The target is KLLA0E24663p from Kluyveromyces: MGNTKDLNQLRRKLPTVKTFSHDKIKTTIYVKSSSPYISVVKRTNRFLSNLHRRKSEYITLLGMGKAVFKTLSVAAHFNTMGDYKVDILTKTLDVLDEVFADDGKDEDGNEVSTEDRETELTKRTLSGVEVRISPV

Starting antibody Fv (each chain numbered sequentially, with H: and L: marking heavy and light residues and target residues left unprefixed): VH: QVQLVQSGAEVKKPGASVKVSCKASGYTLTSHWLSWVRQAPGQGLEWMGVILTGNLMLYAQKLQGRVTMTTDTSTSTAYMELRSLRSDDTAVYYCARYDDKRLDVWGQGTTVTVSS VL: DIQMTQSPSSLSASVGDRVTITCRASEDIDKELSWYQQKPGKAPKLLIYAADNLQTGVPSRFSGSGSGTDFTLTISSLQPEDFATYYCQQLVSLITFGQGTKLEIK

The predicted pose of the binder on its target:
């Protein structure tokens, strides 16, 4: 019951966010929950060092769901350095989940392979934080 | 013997502001994040926001624009100010220390009553 | 935001009973869940953190379990001083508390 229901519920999460412009892409870090803290810090430093080449006055970290506290920890790091202005806002984002729309069995009761399963899109909201970092 | 001691009860009218203090002892106030949590009569707990290290604040979206959280390191005291009070802001307000993914130490609570 | 749903909303039990309270998260929070006890007129008190770790000074009759979306707080042998409301809390995406479970002792 529970195991089949869990497998039948979610195939994958799909982003619903609008396409970013080139400068937005180069100034925005989408923090993954799986990324090591130090990797995010290093990437943030690289984005900050290149910021003068972009039209944006700040870089952005987006931390959604499981990535929130890592993102806040990175924000606190840069804020305590004294070289940066850091702003944080709560943010919500619509997420599309591709979920299975069948019971995972064919007409004979045999299991259907994942690629042959029927799917549908469902929408939910995901909470998170947006961090903006700029030179002082 | 980490302790958070809050200021006393307040009675306010709608439209006023309230500023609740939270004095830390037994640790360095700025070494930990500090959350504010409130509880309306007969209701559950509601997170209001957090003061991060380096005096960086994040507020619950519902309260953005009405709340300001600050610290005074010389007195080891954190503050939460809620403006434009409404009757549904009547609650007990708590400060709570964030430590290693938990709210491990809580203040005793400050009752704020908003009535006309 | 991550919604936390507790069950039951209230229950009554006798001293010595084994009591189980559940908490369901609206999405996977791994083991990032805490349990709190609150007695009338008092601040909440941390019991369990990271789903199954007992906070220092909390009696061993309290235990937690679970991972993902379903979590359980267990009191193995209920004592009279366990009359309280119990809250679960996630710390994955901001902070969200469950609505509480009121435990009444006969």
């Amino acid at each position: 019951m529970g195991n089949t229901k869990d497998l039948n519920q979610l195939r994958r999460k799909l982003p619903t966010v609008k396409t970013f412009s080139h400068d937005k892409i180069k100034t925005t870090i989408y923090v993954k929950s799986s990324s090591p803290y130090i990797s995010v810090v290093k990437r943030t430093n690289r984005f900050l060092s290149n910021l003068h080449r972009r039209k944006s006055e700040y870089i952005t970290l987006l931390g959604m769901g499981k990535a929130v506290f890592k993102t806040l920890s990175v924000a606190a790091h840069f804020n305590t350095m004294g070289d940066y202005k850091v702003d944080i806002l709560t943010k919500t984002l619509d997420v599309l989940d591709e979920v299975f729309a069948d019971d995972g069995k064919d007409e004979d009761g045999n299991e259907v392979s994942t690629e042959d399963r029927e799917t549908e899109l469902t929408k939910r909201t995901l909470s998170g934080v947006e961090v903006r970092i700029s030179p002082v | 013997q980490v302790q958070l001691v809050q200021s006393g009860a307040e009675v306010k009218k709608p439209g006023a502001s309230v500023k609740v203090s939270c004095k830390a002892s037994g640790y360095t106030l700025t070494s930990h994040w500090l959350s504010w949590v409130r509880q309306a009569p007969g209701q559950g707990l509601e997170w209001m926001g957090v003061i991060l290290t380096g005096n960086l604040m994040l507020y619950a979206q519902k309260l953005q624009g009405r709340v300001t959280m600050t610290t005074d390191t010389s007195t080891s005291t954190a503050y939460m100010e809620l403006r434009s009070l409404r009757s549904d802001d009547t609650a007990v307000y708590y400060c709570a220390r964030y430590d290693d993914k938990r709210l491990d130490v809580w203040g005793q609570g400050t009752t704020v009553t908003v009535s006309s | 935001d991550i919604q936390m749903t507790q069950s039951p909303s209230s229950l009554s039990a006798s001293v010595g009973d084994r009591v189980t309270i559940t908490c369901r998260a609206s999405e996977d929070i791994d083991k990032e869940l805490s349990w709190y006890q609150q007695k009338p007129g008092k601040a909440p008190k941390l019991l369990i953190y990271a789903a199954d770790n007992l906070q220092t000074g909390v009696p061993s009759r309290f235990s937690g379990s679970g991972s993902g979306t379903d979590f359980t707080l267990t009191i193995s042998s209920l004592q009279p001083e366990d009359f309280a409301t119990y809250y679960c809390q996630q710390l994955v995406s901001l902070i969200t508390f469950g609505q509480g479970t009121k435990l009444e002792i006969k």

Nothing here was measured; every structure and every effect on binding is a computed prediction.

For H:Leu52Asp + L:Leu94Pro, predicted binding to the target was far lower than for the starting design. H:Leu52 had rested against Leu72 on a target helix, while L:Leu94 had grazed Val68, Phe69 and the nearby strands. The variant could not be placed reliably, so its contacts are unknown. A charge beside Leu72 or a proline constraining CDR-L3 could each have done the damage. The start remained the working design.

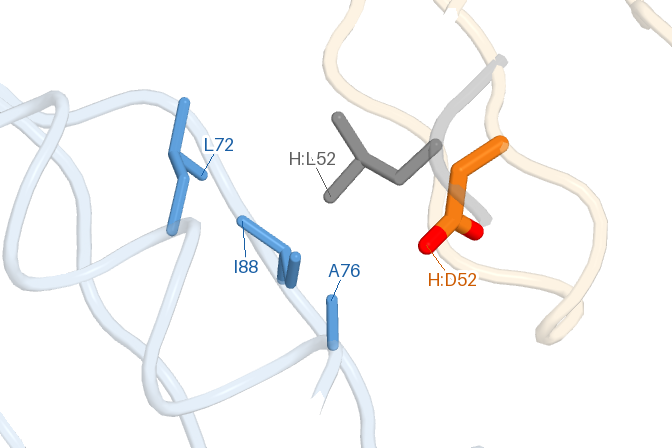
H:Leu52Asp is overlaid on the earlier pose near target Leu72, Ala76 and Ile88, with the old side chain gray, the new one orange and the target's residues blue. Throughout, dashed lines are the polar contacts of just the one model drawn; the description keeps to bonds found in a majority of the models.

With H:Leu52Gly + H:Tyr59Leu + L:Ser93Asp in place, modelled binding was much weaker than for the working design, again without a trustworthy pose. Glycine removed the side chain that had met Leu72. H:Tyr59 had only skimmed Thr90, but L:Ser93 had sat against Gly65 and hydrogen-bonded to the Ser127 backbone. The repeated loss suggests that H:Leu52 matters, although it was never mutated alone.

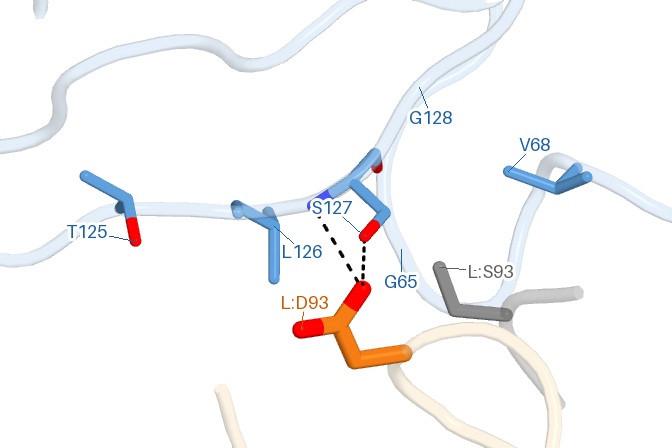
L:Ser93Asp is shown with target Gly65, Val68 and Thr125 through Gly128.

Following L:Leu91Ser + L:Ile95Pro, the antibody was predicted to bind more strongly, and this became the working design. Both CDR-L3 positions drew back from Phe69: the serine only brushed the ring that leucine had pressed against, and the proline lost isoleucine's faint contact. Meanwhile H:Lys101 reached Phe69, L:Ser93 switched its hydrogen bond from the backbone of Ser127 to that of Gly65, and L:Asp28 stopped packing against Lys66. Less bulk may have let CDR-H3 close around the ring.

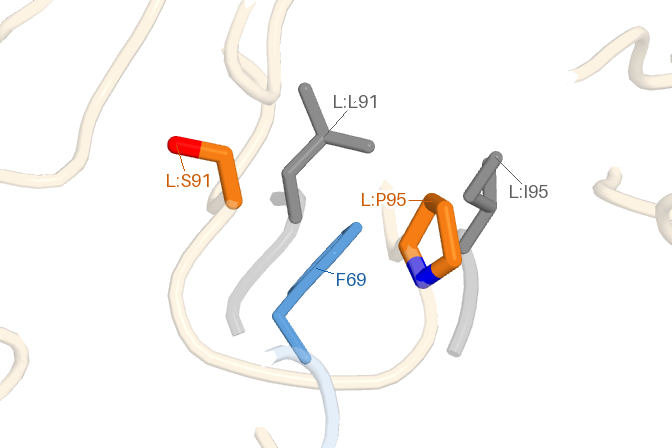
L:Leu91Ser + L:Ile95Pro is shown with target Phe69.

H:Leu58Val + H:Lys101Arg + L:Val92Asp came out as probably a better binder in the predictions, and all three mutations were carried forward. L:Asp92 kept valine's contact with Lys66 and added a salt bridge, while L:Asp28 traded its own bridge to that lysine for a backbone hydrogen bond. The shorter H:Val58 held Leu72 and Ile88 but released Leu89, Thr90 and Val129, and H:Arg101 stayed on Phe69. Elsewhere, H:Gln64 bonded to the Thr90 backbone and L:Ser91 settled against Phe69. The new charge pair is a tempting explanation, but its contribution was not isolated.

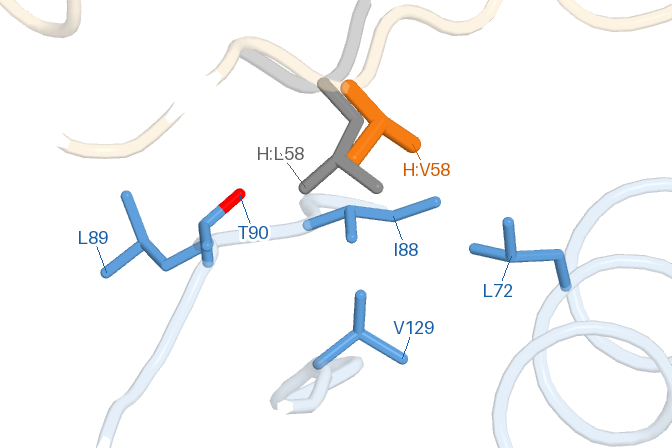
H:Leu58Val is shown with target Leu72, Ile88, Leu89, Thr90 and Val129.

The H:Tyr59Phe + L:Glu27Leu variant's predicted engagement with the target remained about steady, so the working design stood. H:Phe59 kept the hydrogen bond to Thr90, which ran through the backbone and needed no tyrosine hydroxyl. In CDR-L1, leucine gave up glutamate's salt bridge to Arg124 for glancing contact with Arg124 and Leu126, while L:Pro95 moved against Phe69. That bridge therefore looked dispensable.

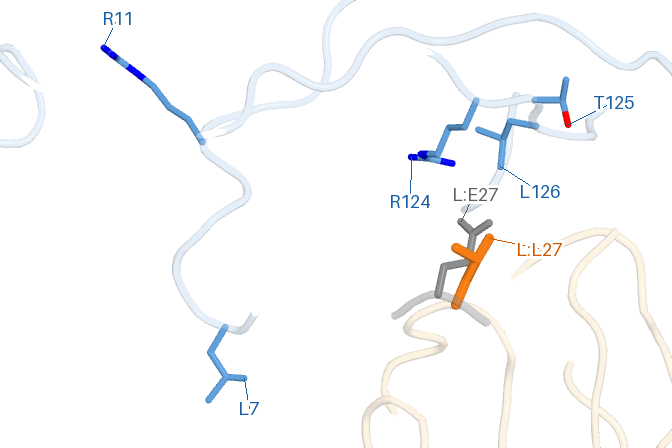
L:Glu27Leu is shown with target Leu7, Arg11, Arg124, Thr125 and Leu126.

For H:Met57Pro + L:Leu33Val, computed binding was far lower, and the antibody adopted a different pose. H:Met57 had only grazed Ile88, the proline made no lasting contact, and neither residue at L:33 engaged the target. Lost direct contacts hardly explain such a drop. Proline may have distorted the backbone between H:Leu56 and H:Val58, both contact residues, or the valine may have altered the support for CDR-L1.

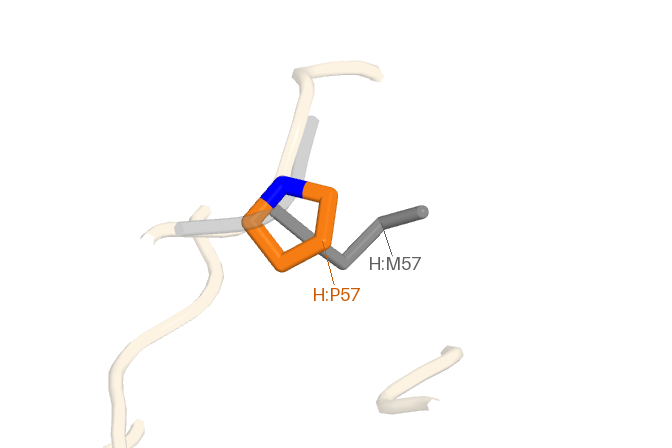
H:Met57Pro is shown with the old binder laid onto the new pose and no target residue close enough to draw.

With L:Ile29Tyr + L:Asp92Leu in place, predicted binding was about the same as for the working design, which was retained. L:Tyr29 lost isoleucine's slight contact with Lys66. L:Leu92 gave up the salt bridge but lay against Gly65 and Lys66, and L:Ser93 reached Val68. H:Val58 left Leu72, and hydrogen bonds from H:Gln64 and L:Asp1 disappeared. An acid at L:92 was apparently not essential, perhaps because nonpolar packing could stand in for it.

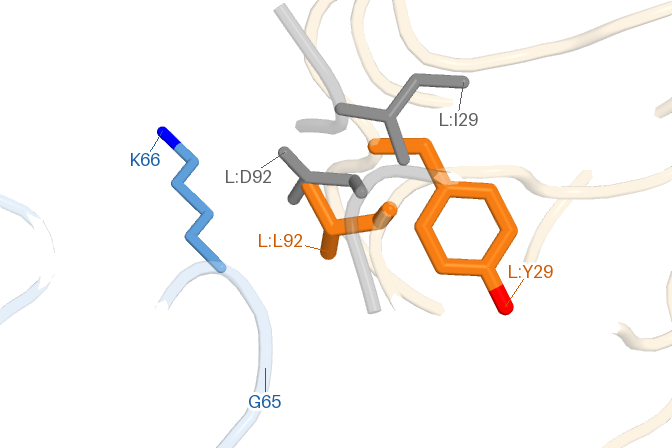
L:Ile29Tyr + L:Asp92Leu is shown with target Gly65 and Lys66.

Following H:Leu56Phe + H:Tyr98Lys, the antibody was expected to bind far more weakly, and no dependable pose emerged. H:Leu56 had nestled among Ala75, Asn79, Val86 and Ile88, where helix meets strand, and H:Tyr98 in CDR-H3 had leaned on Phe69. Phenylalanine may have crowded the first site, while lysine replaced an aromatic partner with a charge that is costly to bury.

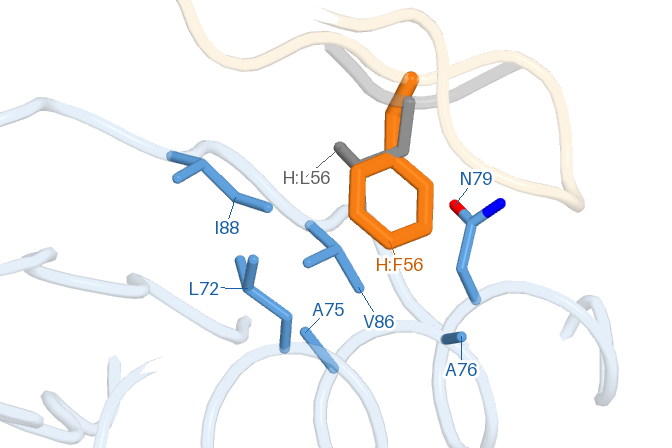
H:Leu56Phe is shown with target Leu72, Ala75, Ala76, Asn79, Val86 and Ile88.

H:Leu56Phe + L:Asp92Pro was modelled as probably a worse binder than the working design. H:Phe56 kept leucine's partners and added Ala76. L:Pro92 stayed against Lys66 and formed a backbone-to-backbone hydrogen bond with Phe69, but Lys66 lost its salt bridges to both L:92 and L:Asp30. Hydrogen bonds from H:Gln64 and L:Asp1 also went. Since the phenylalanine could be accommodated here, H:Tyr98Lys is the likelier cause of the preceding variant's larger drop.

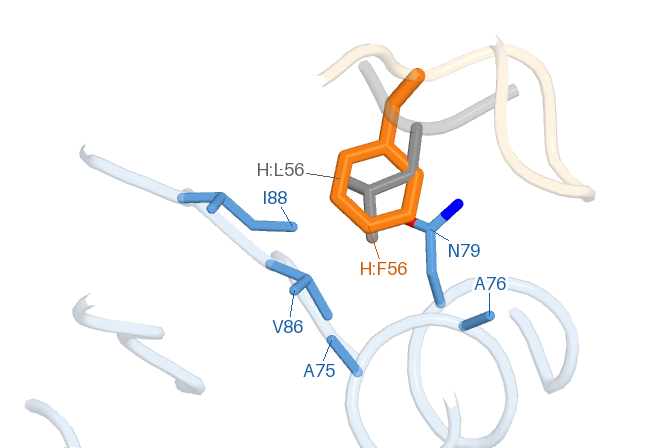
H:Leu56Phe is shown with target Ala75, Ala76, Asn79, Val86 and Ile88.

The L:Ser91Gln + L:Pro95Tyr variant's predicted engagement faded sharply. Tyrosine made firmer contact with Phe69 than proline had, but glutamine only skimmed the ring that serine had rested against. H:Arg101 also lost Phe69, and L:Leu94 came away from Ser127 and Gly128. The larger side chains plausibly overfilled the space around Phe69, gaining a local contact at the expense of their neighbours.

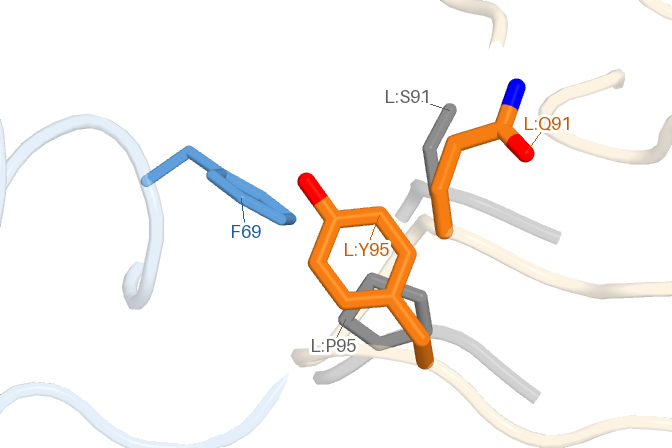
L:Ser91Gln + L:Pro95Tyr is shown with target Phe69.

For H:Tyr59Ser + L:Leu94Phe, computed binding was roughly steady, and neither mutation was kept. Even serine preserved the backbone hydrogen bond from H:59 to Thr90. L:Phe94 retained Val68, Ser127 and Gly128 and extended to Thr90 and Val129. That wider coverage may have been offset by losses elsewhere: the L:Asp1 backbone bond to Ser127, the L:Glu27 bridge to Arg124 and the L:Ser91 contact with Phe69.

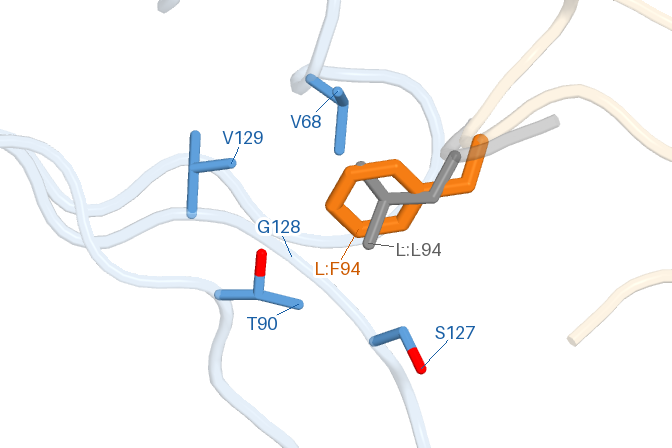
L:Leu94Phe is shown with target Val68, Thr90, Ser127, Gly128 and Val129.

With H:Tyr59Leu + L:Ser91Val + L:Asp92His in place, predicted binding was weaker than for the working design. H:Leu59 lost the backbone bond to Thr90, and L:Val91 loosened from Phe69. L:His92 lay against Gly65 and Lys66, replacing the salt bridge with a hydrogen bond to the lysine's backbone. H:Arg101, L:Ser93 and L:Leu94 gained contacts, but the framework residues H:Gln61, H:Gln64 and L:Asp1 lost hydrogen bonds to Thr92, Thr90 and Ser127, respectively. A poorer fit along the target's strands may have outweighed the gains.

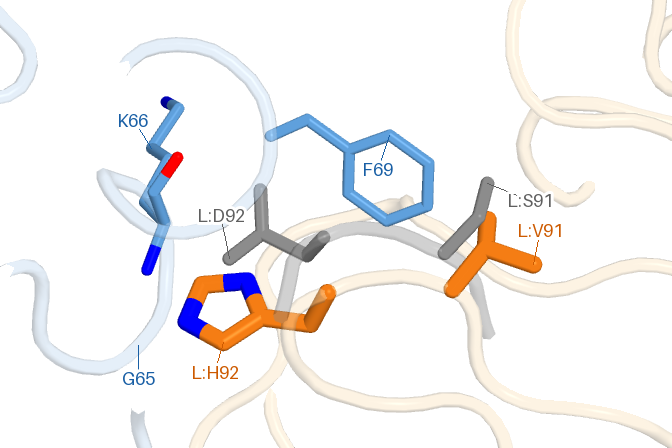
L:Ser91Val + L:Asp92His is shown with target Gly65, Lys66 and Phe69.

Following H:Thr53Asp + L:Asp30Tyr, the antibody was predicted to bind much more weakly, and its placement became uncertain. H:Thr53 had sat at the edge of contact with Ala76, Asn79 and Thr80, and L:Asp30 had formed a salt bridge with Lys66. The pair thus put a charge beside an uncharged stretch of helix and removed one that had a partner. Either could account for the loss.

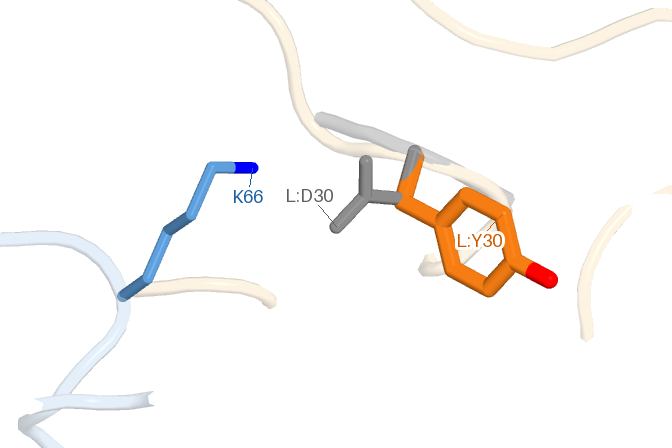
L:Asp30Tyr is overlaid on the earlier pose beside target Lys66.

H:Met57Ala + H:Tyr98Phe was computed to be probably a better binder, and it became the working design. H:Ala57 grazed Ile88 just as methionine had, and H:Phe98 stayed against Phe69, where L:Pro95 took over from L:Ser91. Dropping the hydroxyl while keeping the ring may suit this nonpolar site. The contacts changed little, however, and do not reveal which mutation helped.

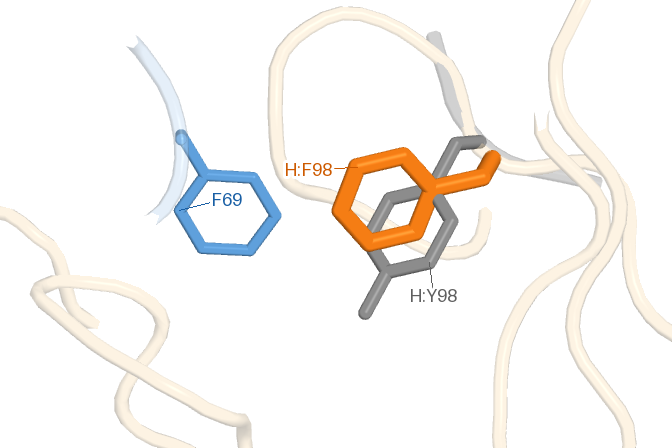
H:Tyr98Phe is shown with target Phe69.

The H:Leu29Ile + L:Asn53Ser variant's modelled engagement stayed about level, leaving the working design as it was. These positions, in CDR-H1 and CDR-L2, made no persistent contact with the target before or after, which fits a neutral result for two conservative swaps.

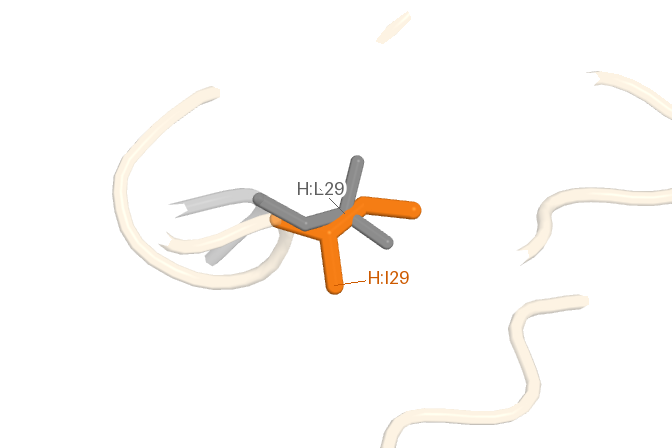
H:Leu29Ile is shown with no target residue near enough to draw.

For H:Leu29Ile + H:His32Tyr + L:Asp52Ser, predicted binding was essentially unchanged, and the mutations were not adopted. None of the old or new side chains held on to the target, which is presumably why a larger ring in CDR-H1 and a lost charge in CDR-L2 mattered so little.

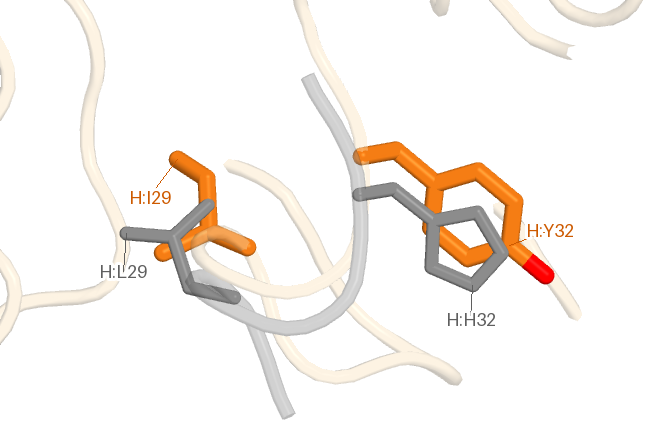
H:Leu29Ile + H:His32Tyr is shown with no target residue within drawing range.

The best design overall carried H:Met57Ala + H:Leu58Val + H:Tyr98Phe + H:Lys101Arg + L:Leu91Ser + L:Val92Asp + L:Ile95Pro. It was predicted to bind far better than the start, with a confidently modelled interface.

Its sequence: VH: QVQLVQSGAEVKKPGASVKVSCKASGYTLTSHWLSWVRQAPGQGLEWMGVILTGNLAVYAQKLQGRVTMTTDTSTSTAYMELRSLRSDDTAVYYCARFDDRRLDVWGQGTTVTVSS VL: DIQMTQSPSSLSASVGDRVTITCRASEDIDKELSWYQQKPGKAPKLLIYAADNLQTGVPSRFSGSGSGTDFTLTISSLQPEDFATYYCQQSDSLPTFGQGTKLEIK

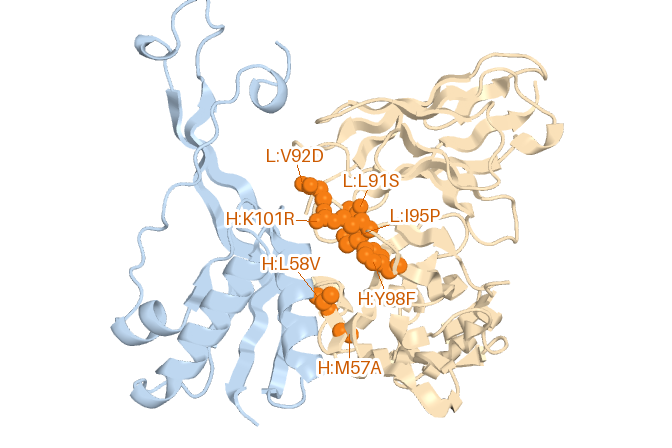
The whole final complex is shown with the target pale blue, the binder pale orange and the side chains that differ from the start as orange spheres.

The predictions favored a snug, largely nonpolar enclosure for Phe69, built from H:Trp33, an aromatic ring at H:98, the long side chain of H:Arg101 and compact residues at L:91 and L:95. Beside it, they favored aliphatic side chains at H:52, H:56 and H:58 over the Leu72, Ala75, Val86 and Ile88 patch, and leucine or phenylalanine at L:94 against Val68 and Gly128. Lys66 suited acidic neighbours at L:30 and L:92, although a variant with leucine at L:92 did about as well. Hydrogen bonds lined the rim, from H:Thr53 to Asn79, the H:59 backbone and H:Gln64 to Thr90, H:Gln61 to Thr92, L:Ser93 to Gly65 and L:Asp1 to Ser127. The Arg124 salt bridge and the ring at H:59 appeared optional.

The predictions went against variants that stripped the leucine from H:52, put a charge at H:53 or H:98, enlarged H:56, added bulk at L:91 and L:95, or removed L:Asp30. Proline depended on position, accompanying a gain at L:95 but losses at H:57, L:92 and L:94. Because every variant combined mutations, each of these single-position preferences remains an inference.